Substitutions in a nanobody against a bacterial dual specificity phosphatase

The nanobody covered a largely helical surface of its target, a dual specificity protein phosphatase family protein from Pseudomonadota. Exposed leucine and alanine side chains there lay among acidic and basic residues, with a short loop alongside. Every structure and binding effect described here was computed, and none was measured.

Target sequence: MARKSRNYVVGNTPAWVRRTVGRPITYLDMVVVDHGVFRLFYLNRHRLSEGAWRSAQPAPHHFRRFAREGIRTIVNLRGAHPSGSFWLEQRACARYGLKLVNFKISSRSPPQPEEIKAARALFDKVEYPILMHCKSGADRAGLMSVLYRIFREGAPVEEARKQLSIRYGHIRQADTGILDYFFDRYLADNLRQPMAFADWIESVYDPKELKRSFHAKGWANRVVNGILRRE

Starting nanobody: QWQLVESGGGLVQAGGSLRLSCTASGFTVSDLVMAWYRQTAGNEREWVAFIAPTGLWDYAKSVKGRFTISRDNAKNTVYLQMNSLKPEDTAVYYCATKNQRRDDRPPIIYWGQGTPVTVSS

The predicted pose of the binder on its target:
């Protein structure tokens, strides 16, 4: 509904009107279409540590607040992309003296060993305190928060993986459940043969096998759980 | 204090079925990887199956297609349904889990007391 109203106002107006009115329409588009209205009341912001936060996509006024709170680095897990929210974020970070790091990751495919290695390197080089965000703050922010806890804090995977939970809006039954399967595979392999997470990534983990296993077991897992619950 | 209590073992004829249960206390079975192992006299414990928090599972080659691991979160219990049993499945069956601690501490593996299964020919 709102999307069609937005398109009608922007798409068919004269060029001079678009140039004059376009910036308010871009902000309204971010607020309405990108769920920005929802974020005015709920940023899904949570503290990871003394020096790290996770959240949903901040609005421009949130970046001013982050700077005043002493945050030094914003980690944009959506990556650099031609979008209204990215453009506004880029400008806000420049205005308020925040470092903007674009670190694109996926939450609907198996984590690649190179992405995990790059995330570890990022945590070693960024200027703290940091705030990491994606769109909803649930899945990409969740994955990076797990990796932060493992690599920066030495947290056990069993505890760190709780950053991917319904508390933050992460739904294990969706396509993003592949992230839960990823950590489950490590924990299962570690029960059979103890190995540090980083070593497992290097020598054991196979993203193609994880993807195949995830898809093959999705329906079967629901059927088995349903049968057992009827007992 | 974490405990695992197995039950359901016994004597059964080849081709028969048994269902083993492992009831946990002190932790929630859906939060951890839970596994079944078995041990014959004079040998090390052999992995049989696991079930992970998301429901991911796998089986040792020797039991695949005959054994099914599952859990009932309301009862905090993990099951091993053993069908088409063979004399070589005769063993003491153990439920196990591992509490992975922080980097400066070794992980702790927890075992139940075991439940014996004998498959007669």
């Amino acid at each position: 509904m709102a999307r069609k109203s937005r398109n009608y106002v922007v798409g068919n107006t004269p060029a001079w009107v678009r140039r004059t009115v376009g910036r308010p329409i871009t902000y309204l588009d971010m607020v309405v279409v990108d769920h920005g209205v929802f974020r005015l009341f709920y940023l899904n912001r949570h503290r990871l540590s003394e020096g790290a936060w996770r959240s949903a996509q901040p609005a421009p006024h949130h970046f001013r607040r982050f700077a005043r709170e002493g945050i030094r680095t914003i980690v944009n897990l959506r990556g650099a992309h031609p979008s209204g929210s990215f453009w506004l974020e880029q400008r806000a970070c420049a205005r308020y003296g925040l470092k903007l790091v674009n670190f694109k990751i996926s939450s609907r495919s198996p984590p690649q060993p190179e992405e995990i290695k790059a995330a570890r390197a990022l945590f070693d080089k960024v200027e703290y305190p940091i705030l990491m965000h994606c769109k909803s703050g649930a899945d990409r922010a969740g994955l990076m928060s797990v990796l932060y806890r493992i690599f920066r804090e030495g947290a056990p995977v069993e505890e760190a993986r709780k950053q991917l939970s319904i508390r933050y809006g992460h739904i294990r039954q969706a396509d993003t459940g592949i992230l839960d399967y990823f950590f489950d595979r490590y924990l299962a392999d570690n029960l059979r043969q103890p190995m540090a997470f980083a070593d497992w990534i290097e020598s054991v983990y196979d993203p193609k096998e994880l993807k195949r296993s995830f898809h093959a077991k999705g329906w079967a897992n629901r059927v088995v759980n349903g049968i057992l619950r009827r007992e | 204090q974490w405990q695992l209590v197995e039950s359901g073992g016994g004597l059964v004829q080849a081709g028969g079925s048994l269902r083993l249960s492992c009831t946990a206390s002190g932790f929630t079975v859906s939060d951890l990887v839970m596994a079944w192992y078995r041990q014959t006299a004079g040998n090390e414990r052999e992995w049989v199956a696991f079930i992970a928090p998301t429901g991911l599972w796998d089986y040792a080659k020797s039991v695949k297609g005959r054994f099914t691991i599952s859990r009932d979160n309301a009862k905090n219990t993990v099951y091993l349904q053993m069908n088409s049993l063979k004399p070589e499945d005769t063993a003491v069956y153990y439920c196990a889990t591992k509490n992975q601690r922080r980097d400066d501490r070794p992980p702790i593996i927890y075992w139940g007391q075991g439940t014996p299964v004998t498959v007669s020919s």

Numbering is sequential along each chain and follows no antibody scheme. At the start, the binder's CDR1 rested on target Leu187, Ala188 and Leu191, CDR2 gathered around target Asp184, and CDR3 reached target Glu153, Glu158 and Asn190. Each variant was made from the best design so far, called the template, and compared with it.

Carrying Gln100Tyr in CDR3, the binder was predicted to attach less firmly. The glutamine had leaned on target Glu158 and hydrogen-bonded to target Asn190. With tyrosine, the complex could not be placed reliably, so there were no new contacts to read. A rigid ring was probably a poor stand-in for a slim, flexible amide.

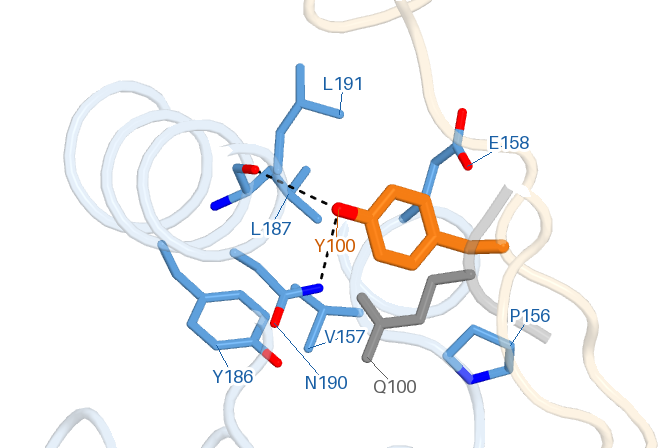
Gln100Tyr, with the old side chain gray, the new one orange and target residues, including Glu158, Tyr186 and Asn190, blue. In every panel, a dashed line is a polar contact in that particular model; some don't hold up in repeat predictions, and the text doesn't count them.

Taken alone, the Pro53Arg variant in CDR2 was expected to bind less tightly than the template. The proline had only grazed target Arg161, Arg172 and Asp184, and the arginine version gave no trustworthy binding geometry. Added positive charge near those target arginines may have been unwelcome, or the loop may have needed proline's stiffness.

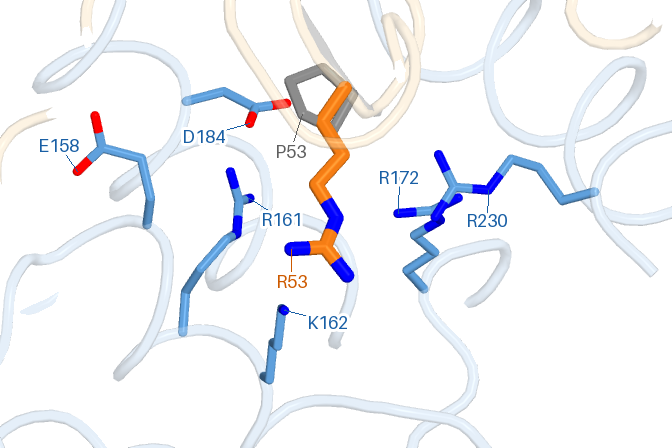
Pro53Arg, shown with target residues including Arg161, Arg172 and Asp184.

Arg101Phe in CDR3 appeared detrimental to predicted binding. The arginine had made just a glancing contact with target Pro156, and the phenylalanine left the binder's position uncertain. So faint a contact did not explain the loss.

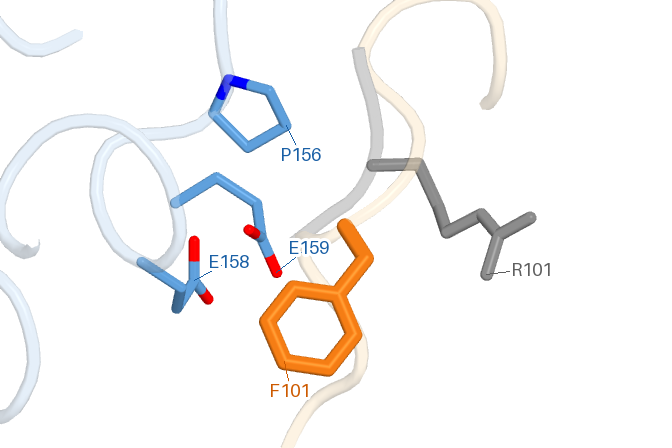
Arg101Phe, shown with target Pro156, Glu158 and Glu159.

Val33Asn in CDR1 was likely a setback for modelled binding. The valine had nestled against target Leu187, Ala188 and Leu191, and no dependable arrangement emerged with asparagine. The two side chains are similar in size, which points to polarity as the cause. An amide buried against hydrocarbon gives up its hydrogen bonds to water and gets nothing in return.

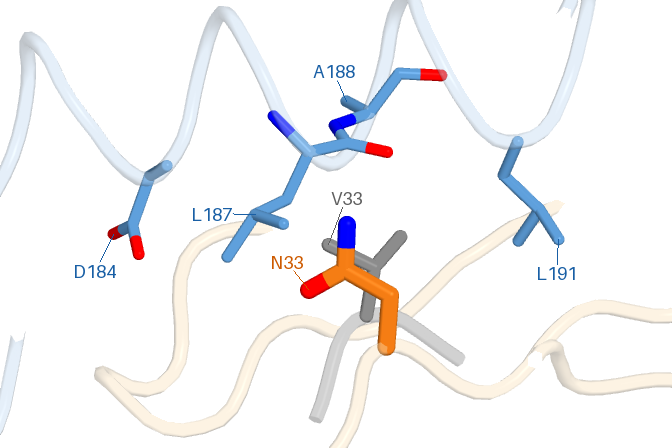
Val33Asn, shown with target Asp184, Leu187, Ala188 and Leu191.

On this prediction, Asp103Ser in CDR3 made binding stronger, and the variant became the template. The aspartate had scarcely reached target Gly154. Serine sat against target Ile150 and hydrogen-bonded to the backbone of Ile150 and Ala155, while its own backbone paired with that of target Gly154 and Phe197. A small hydroxyl can donate a hydrogen bond to a backbone carbonyl, which a carboxylate cannot, and that plausibly let the loop settle in.

The binder also shifted. Its Tyr37 and Gln100 gained hydrogen bonds to the target backbone at Leu191 and Val157, respectively, and its Phe50 met target Leu191. In exchange, binder Val33 left target Ala188, and binder Leu56 left target Asp184.

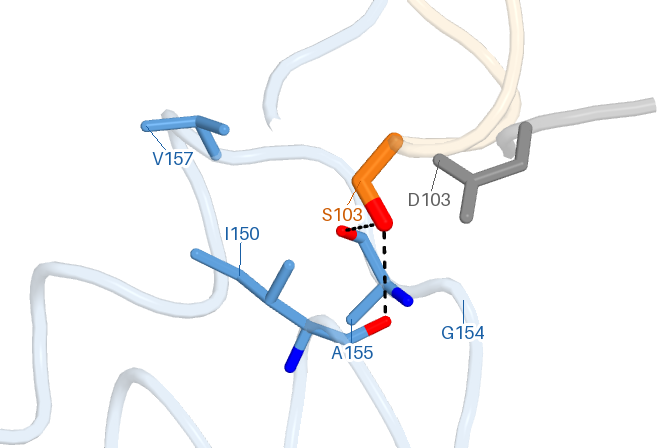
Asp103Ser, with the old binder laid onto the new pose, beside target Ile150, Gly154, Ala155 and Val157.

With Leu32Tyr in CDR1, the binder was predicted to attach more firmly, and this substitution was carried forward too. Tyrosine lay against target Glu158 just as leucine had, while binder Ser103 added a hydrogen bond to the backbone of target Gly154. A broad ring with a polar tip may suit a glutamate neighbor better, although the local contacts did not establish that.

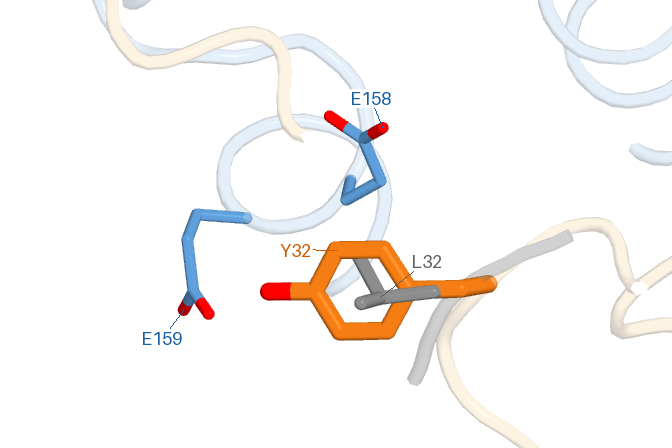
Leu32Tyr, shown with target Glu158 and Glu159.

On its own, the Ser103Arg variant was expected to bind far less tightly than the template. Serine's network with the target backbone gave way to a hydrogen bond to the backbone of Glu153 and packing against Gly154. The binder moved, and its Asp58 gained a salt bridge with target Arg185. However, CDR1 lost the salt bridge from Asp31 to target Lys162, along with the packing of Tyr32 on target Glu158 and Val33 on target Leu191. Arginine was presumably too long for the niche and displaced other parts of the interface.

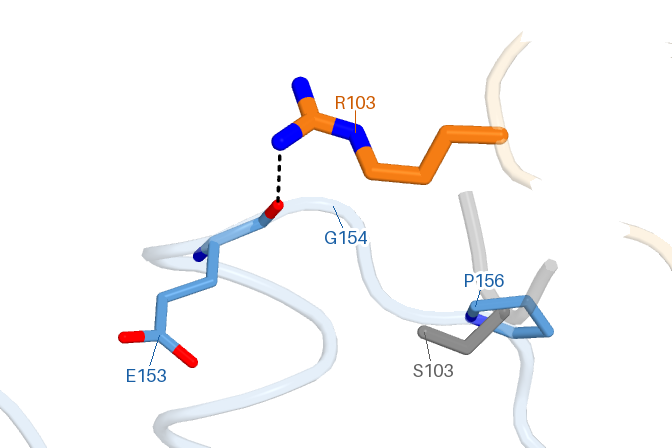
Ser103Arg, with the old binder laid onto the new pose, beside target Glu153, Gly154 and Pro156.

Asp104Met in CDR3 appeared harmful to computed binding. The aspartate had merely brushed target Ala196, and methionine found no lasting partner. The damage showed nearby, where binder Ser103 lost its side-chain hydrogen bonds to the backbone of target Gly154 and Ala155, and binder Pro106 came off target Pro194. This suggested that the aspartate helped hold the loop in shape.

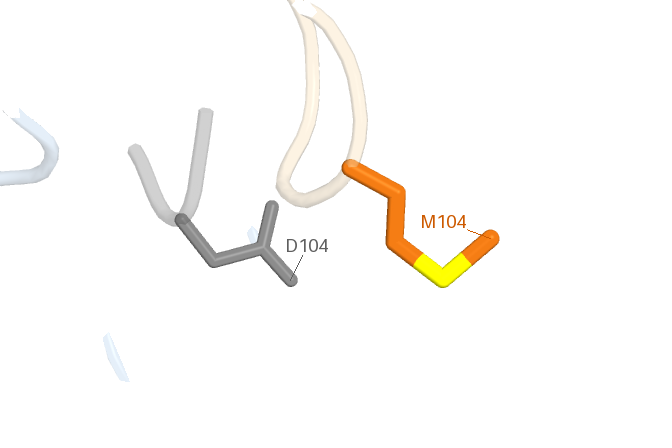
Asp104Met, with the old binder laid onto the new pose and no target residue close enough to draw.

Gly55Asp in CDR2 was likely a large setback for predicted affinity. Glycine had been in marginal contact with target Gly226, and aspartate was equally marginal against target Lys217, so the contacts did not account for the drop. Glycine allows backbone angles that are costly for other residues, and this loop may have relied on that freedom.

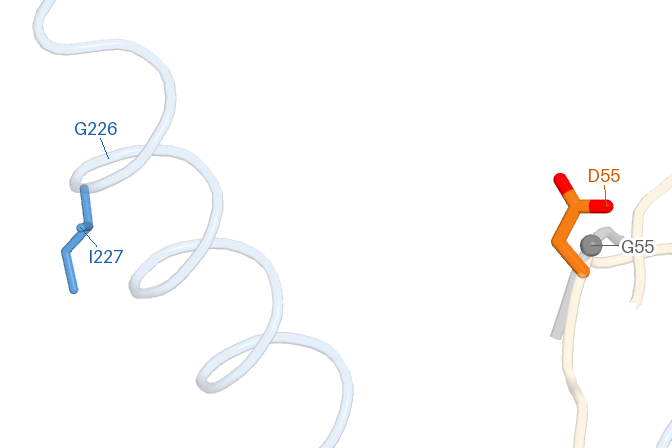
Gly55Asp, shown with target Gly226 and Ile227.

By this prediction, Asp58Tyr in CDR2 made binding much weaker. The aspartate had formed a salt bridge with target Lys217, and the tyrosine variant had no convincing placement on the target. Losing the charge pair was a reasonable explanation, though the ring's bulk could also have contributed.

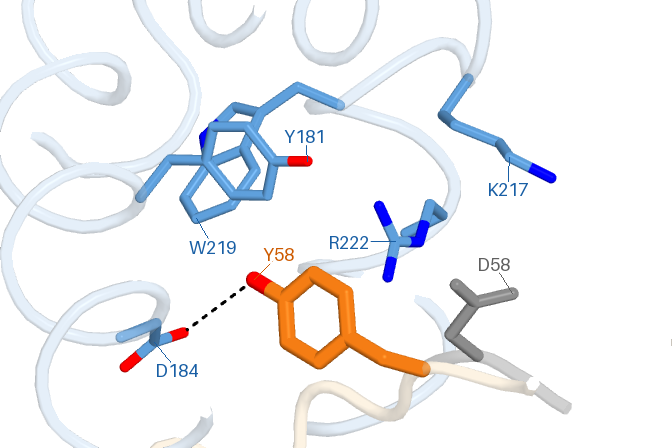
Asp58Tyr, shown with target residues including Lys217, Trp219 and Arg222.

Carrying Ser30Lys in CDR1, the binder was predicted to attach about as firmly as before, and the template kept its serine. That serine had only skimmed target Arg230, and lysine made no persistent contact. The position probably faced enough solvent to accept a long, charged side chain.

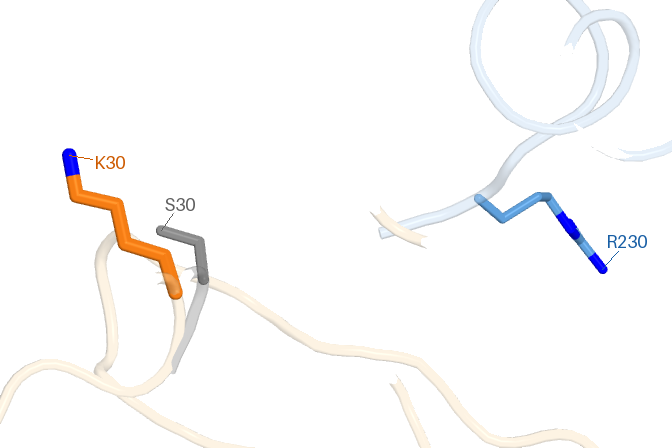
Ser30Lys, shown with target Arg230.

Taken alone, the Ser103Asp variant was expected to bind less tightly than the template. Restoring the starting residue reduced serine's hydrogen-bond network to a light touch on target Gly154. As the binder shifted, its Ala35 and Tyr37 lost their contacts with target Leu191, and its Gln100 lost the bond to the backbone of target Val157. The preference for serine therefore held with Tyr32 in the binder as well.

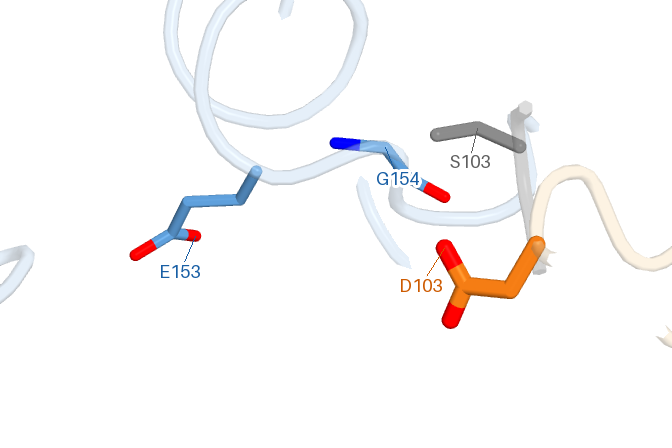
Ser103Asp, with the old binder laid onto the new pose, beside target Glu153 and Gly154.

Thr54Ala in CDR2 appeared highly beneficial to predicted binding and gave a new template. Threonine had pressed against target Arg172 and Asp184, hydrogen-bonding to Asp184 through both side chain and backbone. Alanine kept the backbone bond and fitted against target Arg172, Asp180 and Trp219. The backbones of binder Gly55 and Leu56 now also bonded to target Asp184, and Leu56 packed against it again. The smaller side chain seemingly let the loop close around the carboxylate, replacing a hydroxyl with a cradle of backbone amides.

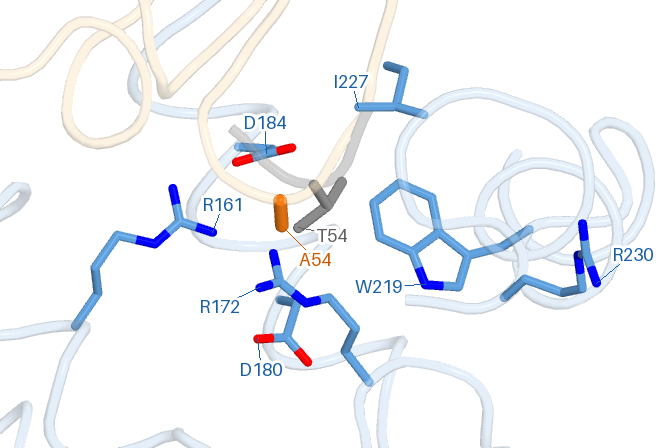
Thr54Ala, shown with target residues including Arg172, Asp180, Asp184 and Trp219.

Ala52Phe in CDR2 was likely a major setback for modelled binding. The alanine had sat directly against target Asp184, and with phenylalanine no reliable complex was found. There was probably room for a methyl group but not a ring where the loop wrapped that carboxylate.

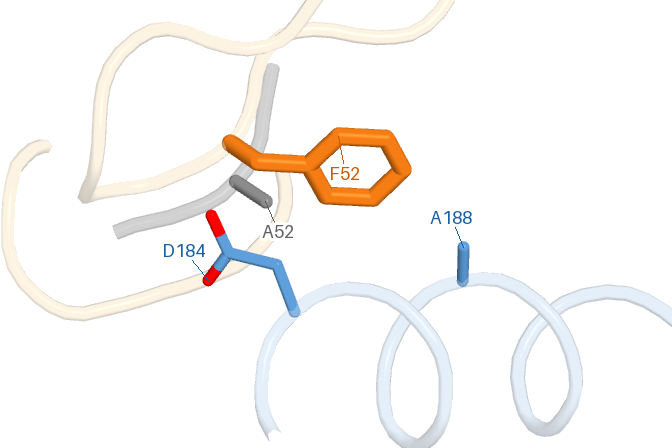
Ala52Phe, shown with target Asp184 and Ala188.

On this prediction, Phe50Leu in CDR2 left binding about the same, so phenylalanine stayed. Leucine kept the contact with target Ala188 but traded target Leu191 for Arg192. Binder Tyr37 gained packing on target Leu191, while binder Trp47 packed against target Arg192 and binder Asp58 formed a salt bridge with it. Against that, binder Trp57 lost its backbone hydrogen bond to target Arg222, and binder Lys98 lost its hold on target Asn190. The gains and losses apparently cancelled.

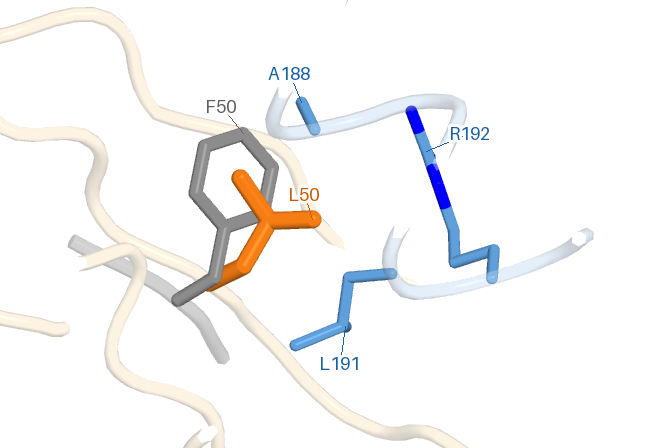
Phe50Leu, shown with target Ala188, Leu191 and Arg192.

The best design overall carried Leu32Tyr, Thr54Ala and Asp103Ser. It was predicted to bind far better than the starting nanobody, with a confidently modelled interface.

Final sequence: QWQLVESGGGLVQAGGSLRLSCTASGFTVSDYVMAWYRQTAGNEREWVAFIAPAGLWDYAKSVKGRFTISRDNAKNTVYLQMNSLKPEDTAVYYCATKNQRRSDRPPIIYWGQGTPVTVSS

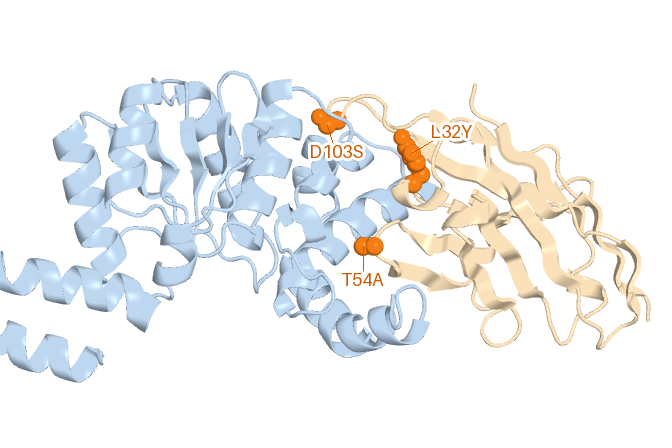
The whole final complex, with the target pale blue, the binder pale orange and the side chains that differ from the start as orange spheres.

Taken together, the predictions favored small side chains where the binder's loops came closest to this target. In CDR2, that meant Ala52, Pro53, Ala54 and Gly55, with backbone amides gathered around target Asp184. In CDR3, it meant a small, neutral hydrogen-bond donor, Ser103, against the target backbone at Ile150 and Ala155. The hydrophobic patch of target Leu187, Ala188 and Leu191 was best met by nonpolar binder residues, valine at 33 and either phenylalanine or leucine at 50. Around it, the models preferred binder Tyr32 and Gln100 beside target Glu158, and an acidic Asp58 within reach of the target's basic residues.

The predictions argued against bulky rings at binder positions 52, 58 and 100, charged side chains at 53, 55 and 103, and a polar amide at 33. They also disfavored hydrophobic replacements for binder Arg101 and Asp104, even though those residues made little direct contact with the target.